A methionine sits on a helix of the target, a sulfurtransferase from Gammaproteobacteria, in a site that mixes oily side chains with positively charged ones. Here a 64-residue minibinder is mutated against that site. All the structures and binding outcomes come from computation, not from measurement.

Target sequence: MTEPISEQMSEPKSESMLPALTEEGFLEDASDWNPGVAEALAKRESITLTPAHWELIELLRQYYDTYDSSPAMRALVKFCRLRLGDDKGRSIYLLKLFPGSPAKIASKIAGLPKPANCL

Starting binder: QSRADRLLDEYTDTGRIRYLRMVIREAEKEKMPEIRSVAKLHLKYALENDPEAAEEAEEEEENQ

Predicted starting complex, target first:
Amino acid sequence: MTEPISEQMSEPKSESMLPALTEEGFLEDASDWNPGVAEALAKRESITLTPAHWELIELLRQYYDTYDSSPAMRALVKFCRLRLGDDKGRSIYLLKLFPGSPAKIASKIAGLPKPANCL
Amino acid sequence: QSRADRLLDEYTDTGRIRYLRMVIREAEKEKMPEIRSVAKLHLKYALENDPEAAEEAEEEEENQ
Repeated sequence: MTEPISEQMSEPKSESMLPALTEEGFLEDASDWNPGVAEALAKRESITLTPAHWELIELLRQYYDTYDSSPAMRALVKFCRLRLGDDKGRSIYLLKLFPGSPAKIASKIAGLPKPANCL
Repeated sequence: QSRADRLLDEYTDTGRIRYLRMVIREAEKEKMPEIRSVAKLHLKYALENDPEAAEEAEEEEENQ
């Protein structure tokens, strides 16, 4: 009767199942990132990832693949405007999805390094 | 779209920190703390990392 729930994976896969993080909550090893890790990181920030969030996360990872750096806020806004259009390329749109410090929080969830000199 | 939001767009388009200072003032007046916080984040980053923004800030001080 050792059926499935005996492992109780639902609870441990939250924060206690995350890979190693820095003191500020960024992944220490970017290669550990996957969508499940992203959801767990978002949960630490009290964010439930929606399709709009995933759109930004994927965009951020593309930015990093291109420029070898995480974008600061203005660069992120401009990149969003270029790729997603005027309605989504606004600071207030990003703030709604990632409250507080959007570039920092989105990079963290996307498994990318903290943006340089980021707030 | 609020006036503060339009001023943020002007900052995005131009990179001129004068628009960020206007956003902060507008957001304080209209009690919009999240927009104010975003504008302050933009401003701090620009002054620390953008030579044109630092030059603009010096010009503002000289012209007051």

On the binder's helix 1, Asp5 and Asp13 form salt bridges with the target's Arg90 and Arg81, while Tyr11 and Thr12 meet target Arg74. On helix 3, Val38, Leu41, His42, Tyr45 and Asn49 line the interface, with His42 against that methionine, target Met73. Each mutant is built on and compared with the reference, the best design so far.

Problem: I hope you don't mind my asking, but does D5R+D9L reduce how well the binder holds onto the target?

Solution: Yes, the predicted hold is reduced, so the reference stays. Binder Asp5 pairs with target Arg90, and binder Asp9 grazes it. The mutant cannot be placed on the target with confidence. Removing two negative charges and adding a positive one beside an arginine plausibly turns attraction into repulsion.

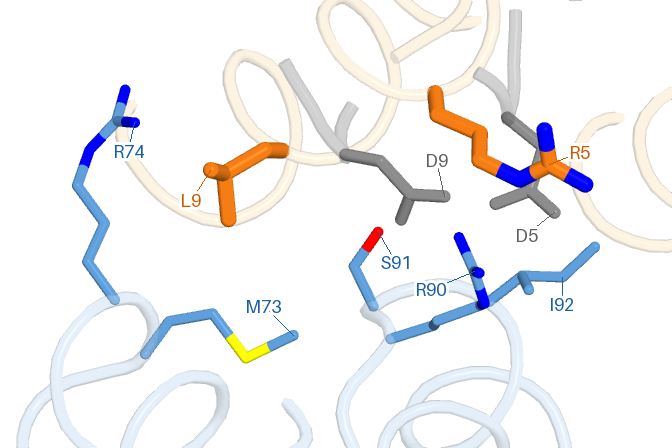
D5R+D9L near target Met73, Arg74, Arg90, Ser91 and Ile92, with old side chains gray, new ones orange and target residues blue. Only one of the repeated predictions is pictured each time, with dashes for its possible hydrogen bonds; the discussion ignores those that don't recur across predictions.

Problem: Does L41E+K44R reduce the binder's affinity for the target?

Solution: No, predicted affinity stays about as it is, and neither mutation is kept. Binder Leu41 rests on the target's Gly100 and Ser101, which glutamate only brushes. Neither lysine nor arginine at binder position 44 makes a lasting contact. Elsewhere, binder His42 loses its hydrogen bond to target Ser91 while helix 1 gains contacts, so the changes may cancel.

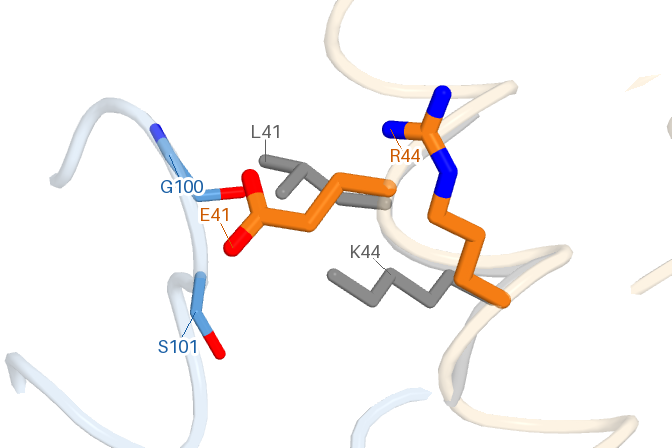
L41E+K44R beside target Gly100 and Ser101, with the old binder laid onto the new pose.

Problem: Might the D5Y mutant be expected to bind the target more poorly?

Solution: Yes, far poorer binding is expected. Tyrosine cannot replace the salt bridge from binder Asp5 to target Arg90, and no reliable pose emerges. The lost charge, the bulky ring or both could be responsible.

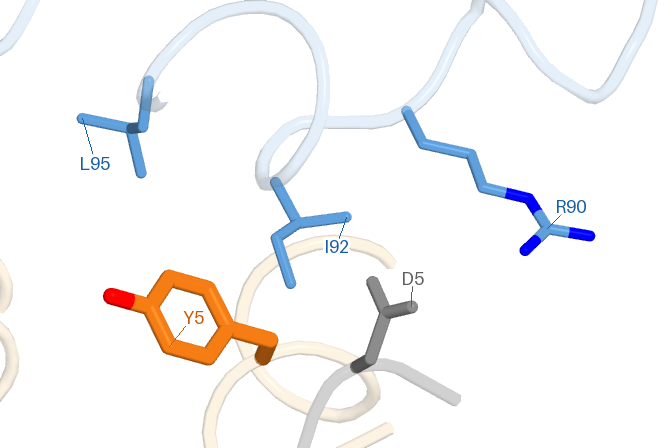
D5Y near target Arg90, Ile92 and Leu95.

Problem: Would you keep the D5W+H42L mutant or drop it?

Solution: Drop it; predicted binding suffers badly. The binder gives up both the acid facing target Arg90 and the histidine that touches target Met73 and hydrogen-bonds to Ser91. The mutant's placement is uncertain. Given D5Y, the large ring at position 5 may be enough to explain the loss, so leucine cannot be judged separately.

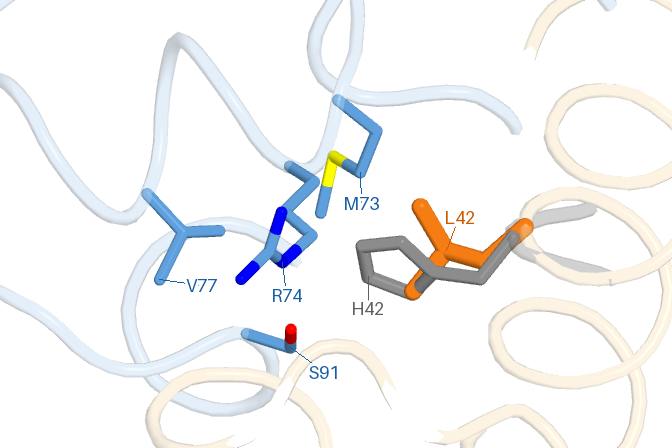
H42L, laid onto the reference pose, among target Met73, Arg74, Val77 and Ser91.

Problem: Gain, loss or no change from D5A+N49H?

Solution: A predicted loss. Alanine removes the binder's salt bridge to target Arg90, and histidine replaces the asparagine lying against target Asn117. With no dependable pose and two mutations at once, the cost cannot be divided between them.

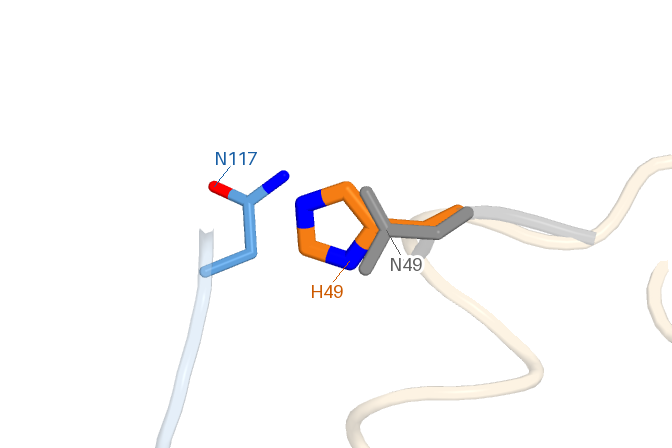
N49H, laid onto the reference pose, beside target Asn117.

Problem: If I may ask, does V38A reduce how well the binder holds on?

Solution: Yes, the modelled hold is reduced. Binder Val38 sits against the target's Ser91 and Leu95, whereas the mutant finds no convincing position. Alanine's single methyl group probably leaves this partly hydrophobic surface poorly covered.

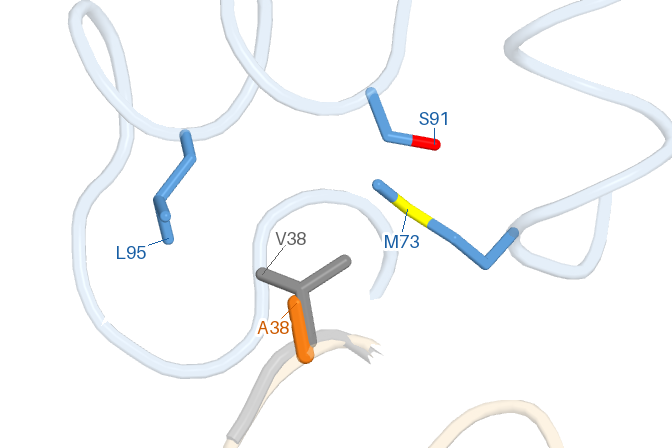
V38A, laid onto the reference pose, near target Met73, Ser91 and Leu95.

Problem: Does I35V reduce the binder's affinity for the target?

Solution: No, it raises the predicted affinity, and this mutant becomes the reference. Binder Ile35 only skims target Ile92, but valine, one carbon smaller, settles against it. Binder Tyr11 also gains a backbone hydrogen bond to target Arg74. The trimmed side chain may let the binder seat a little differently.

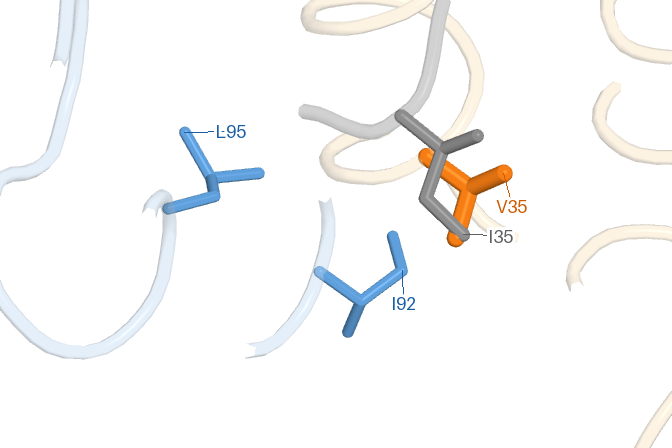
I35V beside target Ile92 and Leu95.

Problem: Might the N49T mutant be expected to bind more poorly?

Solution: Yes, poorer binding is expected. In this reference, binder Asn49 both touches target Asn117 and hydrogen-bonds to it. Threonine keeps the touch but loses the bond, perhaps because its hydroxyl does not reach as far as the amide. A new contact between binder Val38 and target Leu95 apparently fails to compensate.

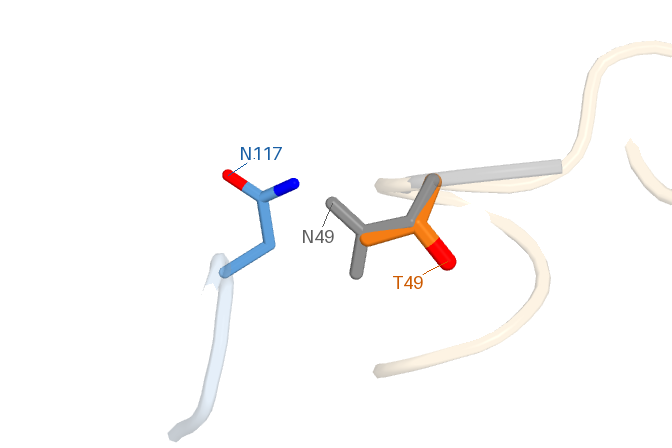
N49T beside target Asn117.

Problem: Would you keep the D5G+L8R mutant or drop it?

Solution: Drop it; computed binding suffers greatly. Here binder Leu8 leans on target Ile92, which binder Asp5 just grazes. The mutant has no trustworthy pose. Arginine brings a charge to an oily contact and glycine tends to loosen helices, so either could do harm.

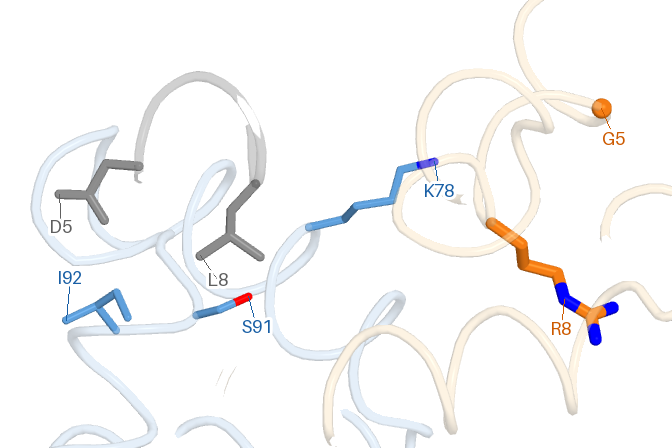
D5G+L8R, laid onto the reference pose, near target Lys78, Ser91 and Ile92.

Problem: Gain, loss or no change from E34W?

Solution: A large predicted loss. Binder Glu34 hardly reaches target Leu95, and the tryptophan mutant cannot be docked reliably. So slight a contact does not explain the result, though the big ring may simply lack room.

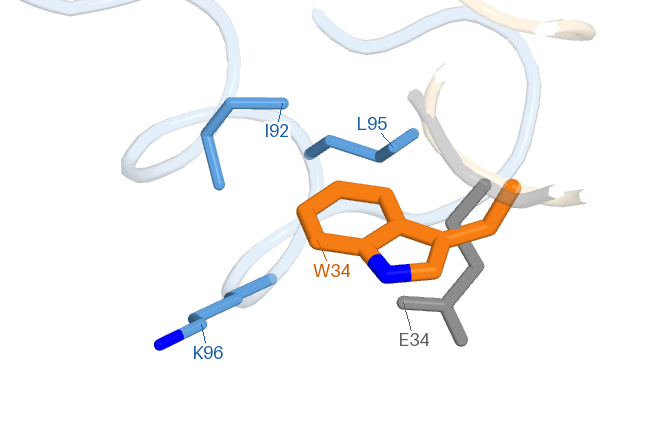
E34W, laid onto the reference pose, near target Ile92, Leu95 and Lys96.

Problem: Forgive my asking, but does V38F+L41Q reduce the binder's hold on the target?

Solution: No, the predicted hold becomes far firmer, and both mutations enter the reference. Where binder Val38 rests on target Ser91, phenylalanine spans the target's Met73, Leu95 and Pro102, a nonpolar cluster well suited to an aromatic ring. Binder position 41 makes only glancing contacts before and after, which suggests, without proving, that the ring matters more. Elsewhere, binder Gln1 and Tyr45 gain contacts with target Arg90 and Leu119, while binder His42 and Asn49 lose their hydrogen bonds.

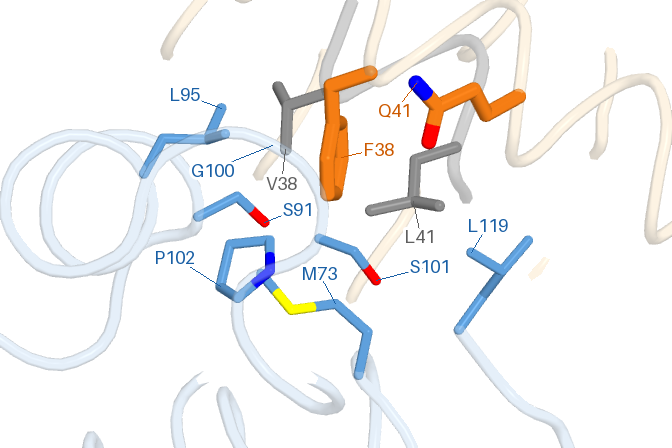
V38F+L41Q among target Met73, Leu95, Gly100, Pro102 and Leu119.

Problem: Does H42Q reduce the binder's affinity for the target?

Solution: No, it raises the computed affinity, and the mutation is carried forward. Binder His42 touches the target's Met73 and Leu119, while glutamine keeps only Met73. Farther along the helix, binder Tyr45 and Asn49 regain target Ala72 and Asn117. The more flexible side chain may let helix 3 lie more comfortably.

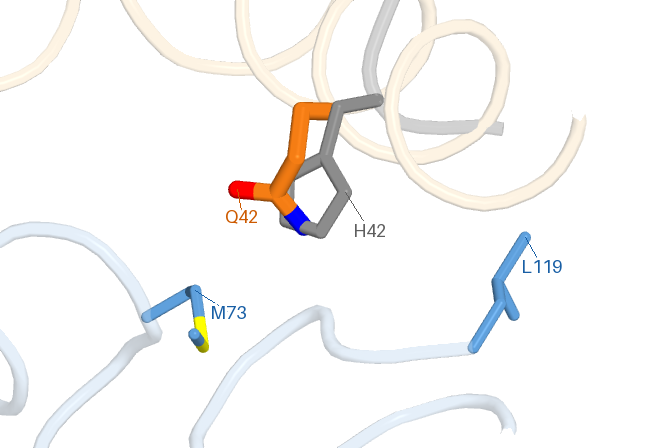
H42Q near target Met73 and Leu119.

Problem: Might the T12V+V35I mutant be expected to bind more poorly?

Solution: No; similar binding is expected, and the reference stands. Like threonine, valine at binder position 12 makes a backbone hydrogen bond to target Arg74 and lies against Val77 and Lys78, so the hydroxyl seems dispensable. Either residue at binder position 35 now reaches target Ile92, hinting that valine's earlier advantage depends on its surroundings.

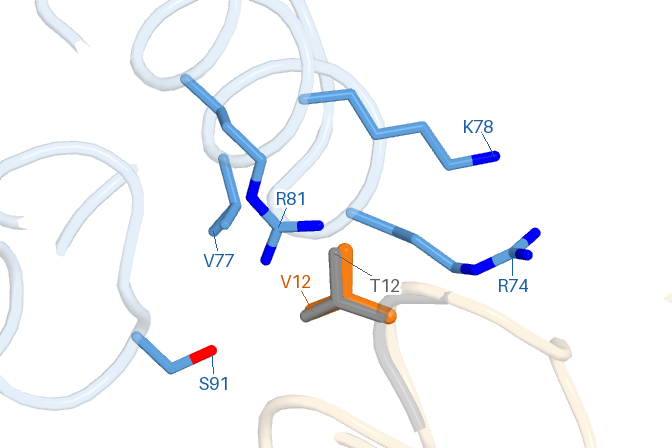
T12V among target Arg74, Val77, Lys78, Arg81 and Ser91.

Problem: Would you keep the D5E+T12D mutant or drop it?

Solution: Keep it; predicted binding improves, making it the reference. At binder position 5, the longer glutamate stays against target Ile92 but moves the salt bridge from target Arg90 to Lys96. Binder Asp12 retains the target's Arg74 and Val77, leaves Lys78, and hydrogen-bonds to both the backbone and side chain of Ser91. An extra acid plausibly suits these positive surroundings, though neither mutation can take sole credit. Binder Val35 and Tyr45 lose their contacts with target Ile92 and Ala72.

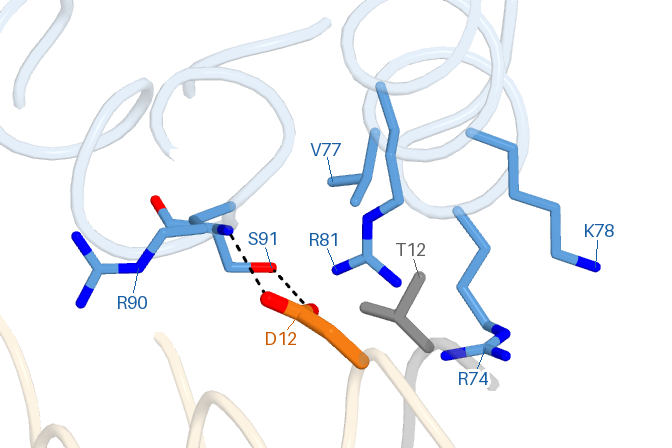
T12D among target Arg74, Val77, Lys78, Arg81, Arg90 and Ser91.

Problem: Gain, loss or no change from E5Y?

Solution: A large loss is predicted. Binder Glu5 lies on target Ile92 and pairs with Lys96, whereas the mutant has no credible pose. Tyrosine fares badly in place of either acid, which points to a preference for negative charge, modest bulk or both.

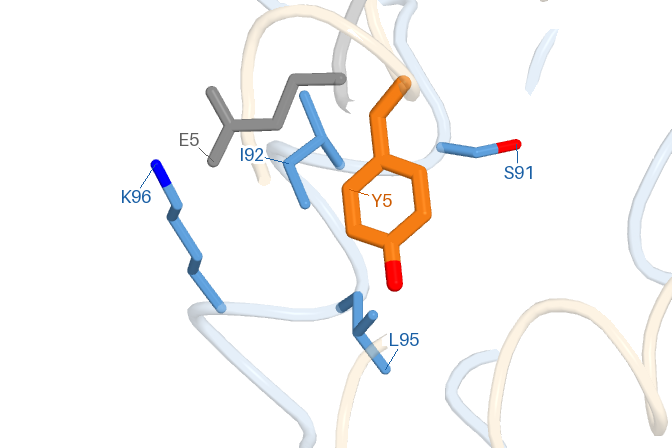
E5Y, laid onto the reference pose, near target Ser91, Ile92, Leu95 and Lys96.

Problem: May I ask whether K44R reduces how well the binder holds on?

Solution: No, the modelled hold is essentially unaffected, and lysine stays. Binder Lys44 rests against target Leu119, which arginine merely brushes. The charge is preserved, and the weakened contact appears to matter little.

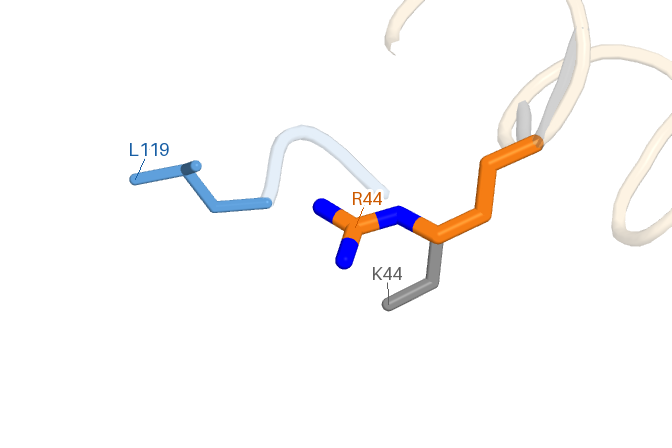
K44R beside target Leu119.

Problem: Does Q41L reduce the binder's affinity for the target?

Solution: No, it leaves predicted affinity about the same, so glutamine remains. Binder Gln41 hydrogen-bonds to the backbone of target Gly100, while leucine instead nestles against the target's Ser101 and Leu119. This seemingly even trade supports Phe38 as the main source of the gain from V38F+L41Q.

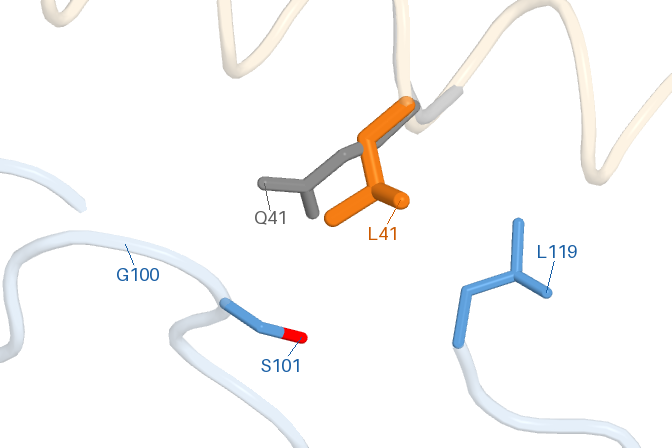
Q41L near target Gly100, Ser101 and Leu119.

Problem: Might the E5G+F38M mutant be expected to bind more poorly?

Solution: Yes, poorer binding is expected, and it is dropped. Glycine at binder position 5 abandons the target's Ile92 and Lys96. Methionine at binder position 38 keeps the target's Ser91, Leu95 and Pro102 but misses Met73, and binder Gln41 loses its hydrogen bond. Either mutation could account for the decline.

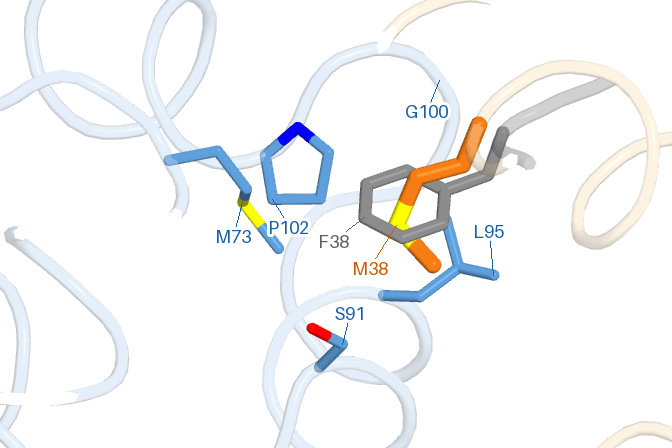
F38M among target Met73, Ser91, Leu95, Gly100 and Pro102.

The best design overall is D5E+T12D+I35V+V38F+L41Q+H42Q, which is predicted to bind far better than the start.

Final binder: QSRAERLLDEYDDTGRIRYLRMVIREAEKEKMPEVRSFAKQQLKYALENDPEAAEEAEEEEENQ

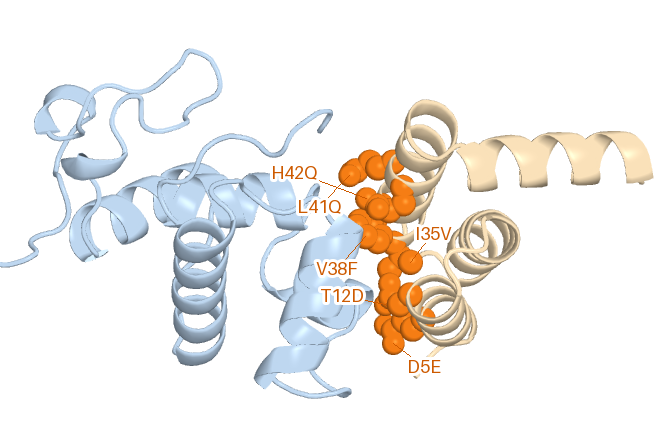
The whole final complex, with the target pale blue, the binder pale orange and the side chains that differ from the start as orange spheres.

The predictions favor a binder that brings acids to this target's basic residues and a ring to its hydrophobic cluster. On helix 1, Glu5, Asp9 and Asp13 pair with the target's Lys96, Arg90 and Arg81, respectively. Binder Asp12 hydrogen-bonds to target Ser91, binder Leu8 covers target Ile92, and binder Tyr11 lies against target Arg74. On helix 3, the favored residues are phenylalanine at position 38, across the target's Met73, Leu95 and Pro102, and glutamine at 42. Asparagine is preferred to threonine at 49, valine at 35 helps in at least one setting, and positions 41 and 44 tolerate the alternatives tried.

The predictions argue against tyrosine at binder position 5, tryptophan at 34 and alanine at 38, and less directly against arginine at 8. They most consistently favor keeping an acid at position 5, since every mutant without one is predicted to bind worse, although most of those carry a second mutation too.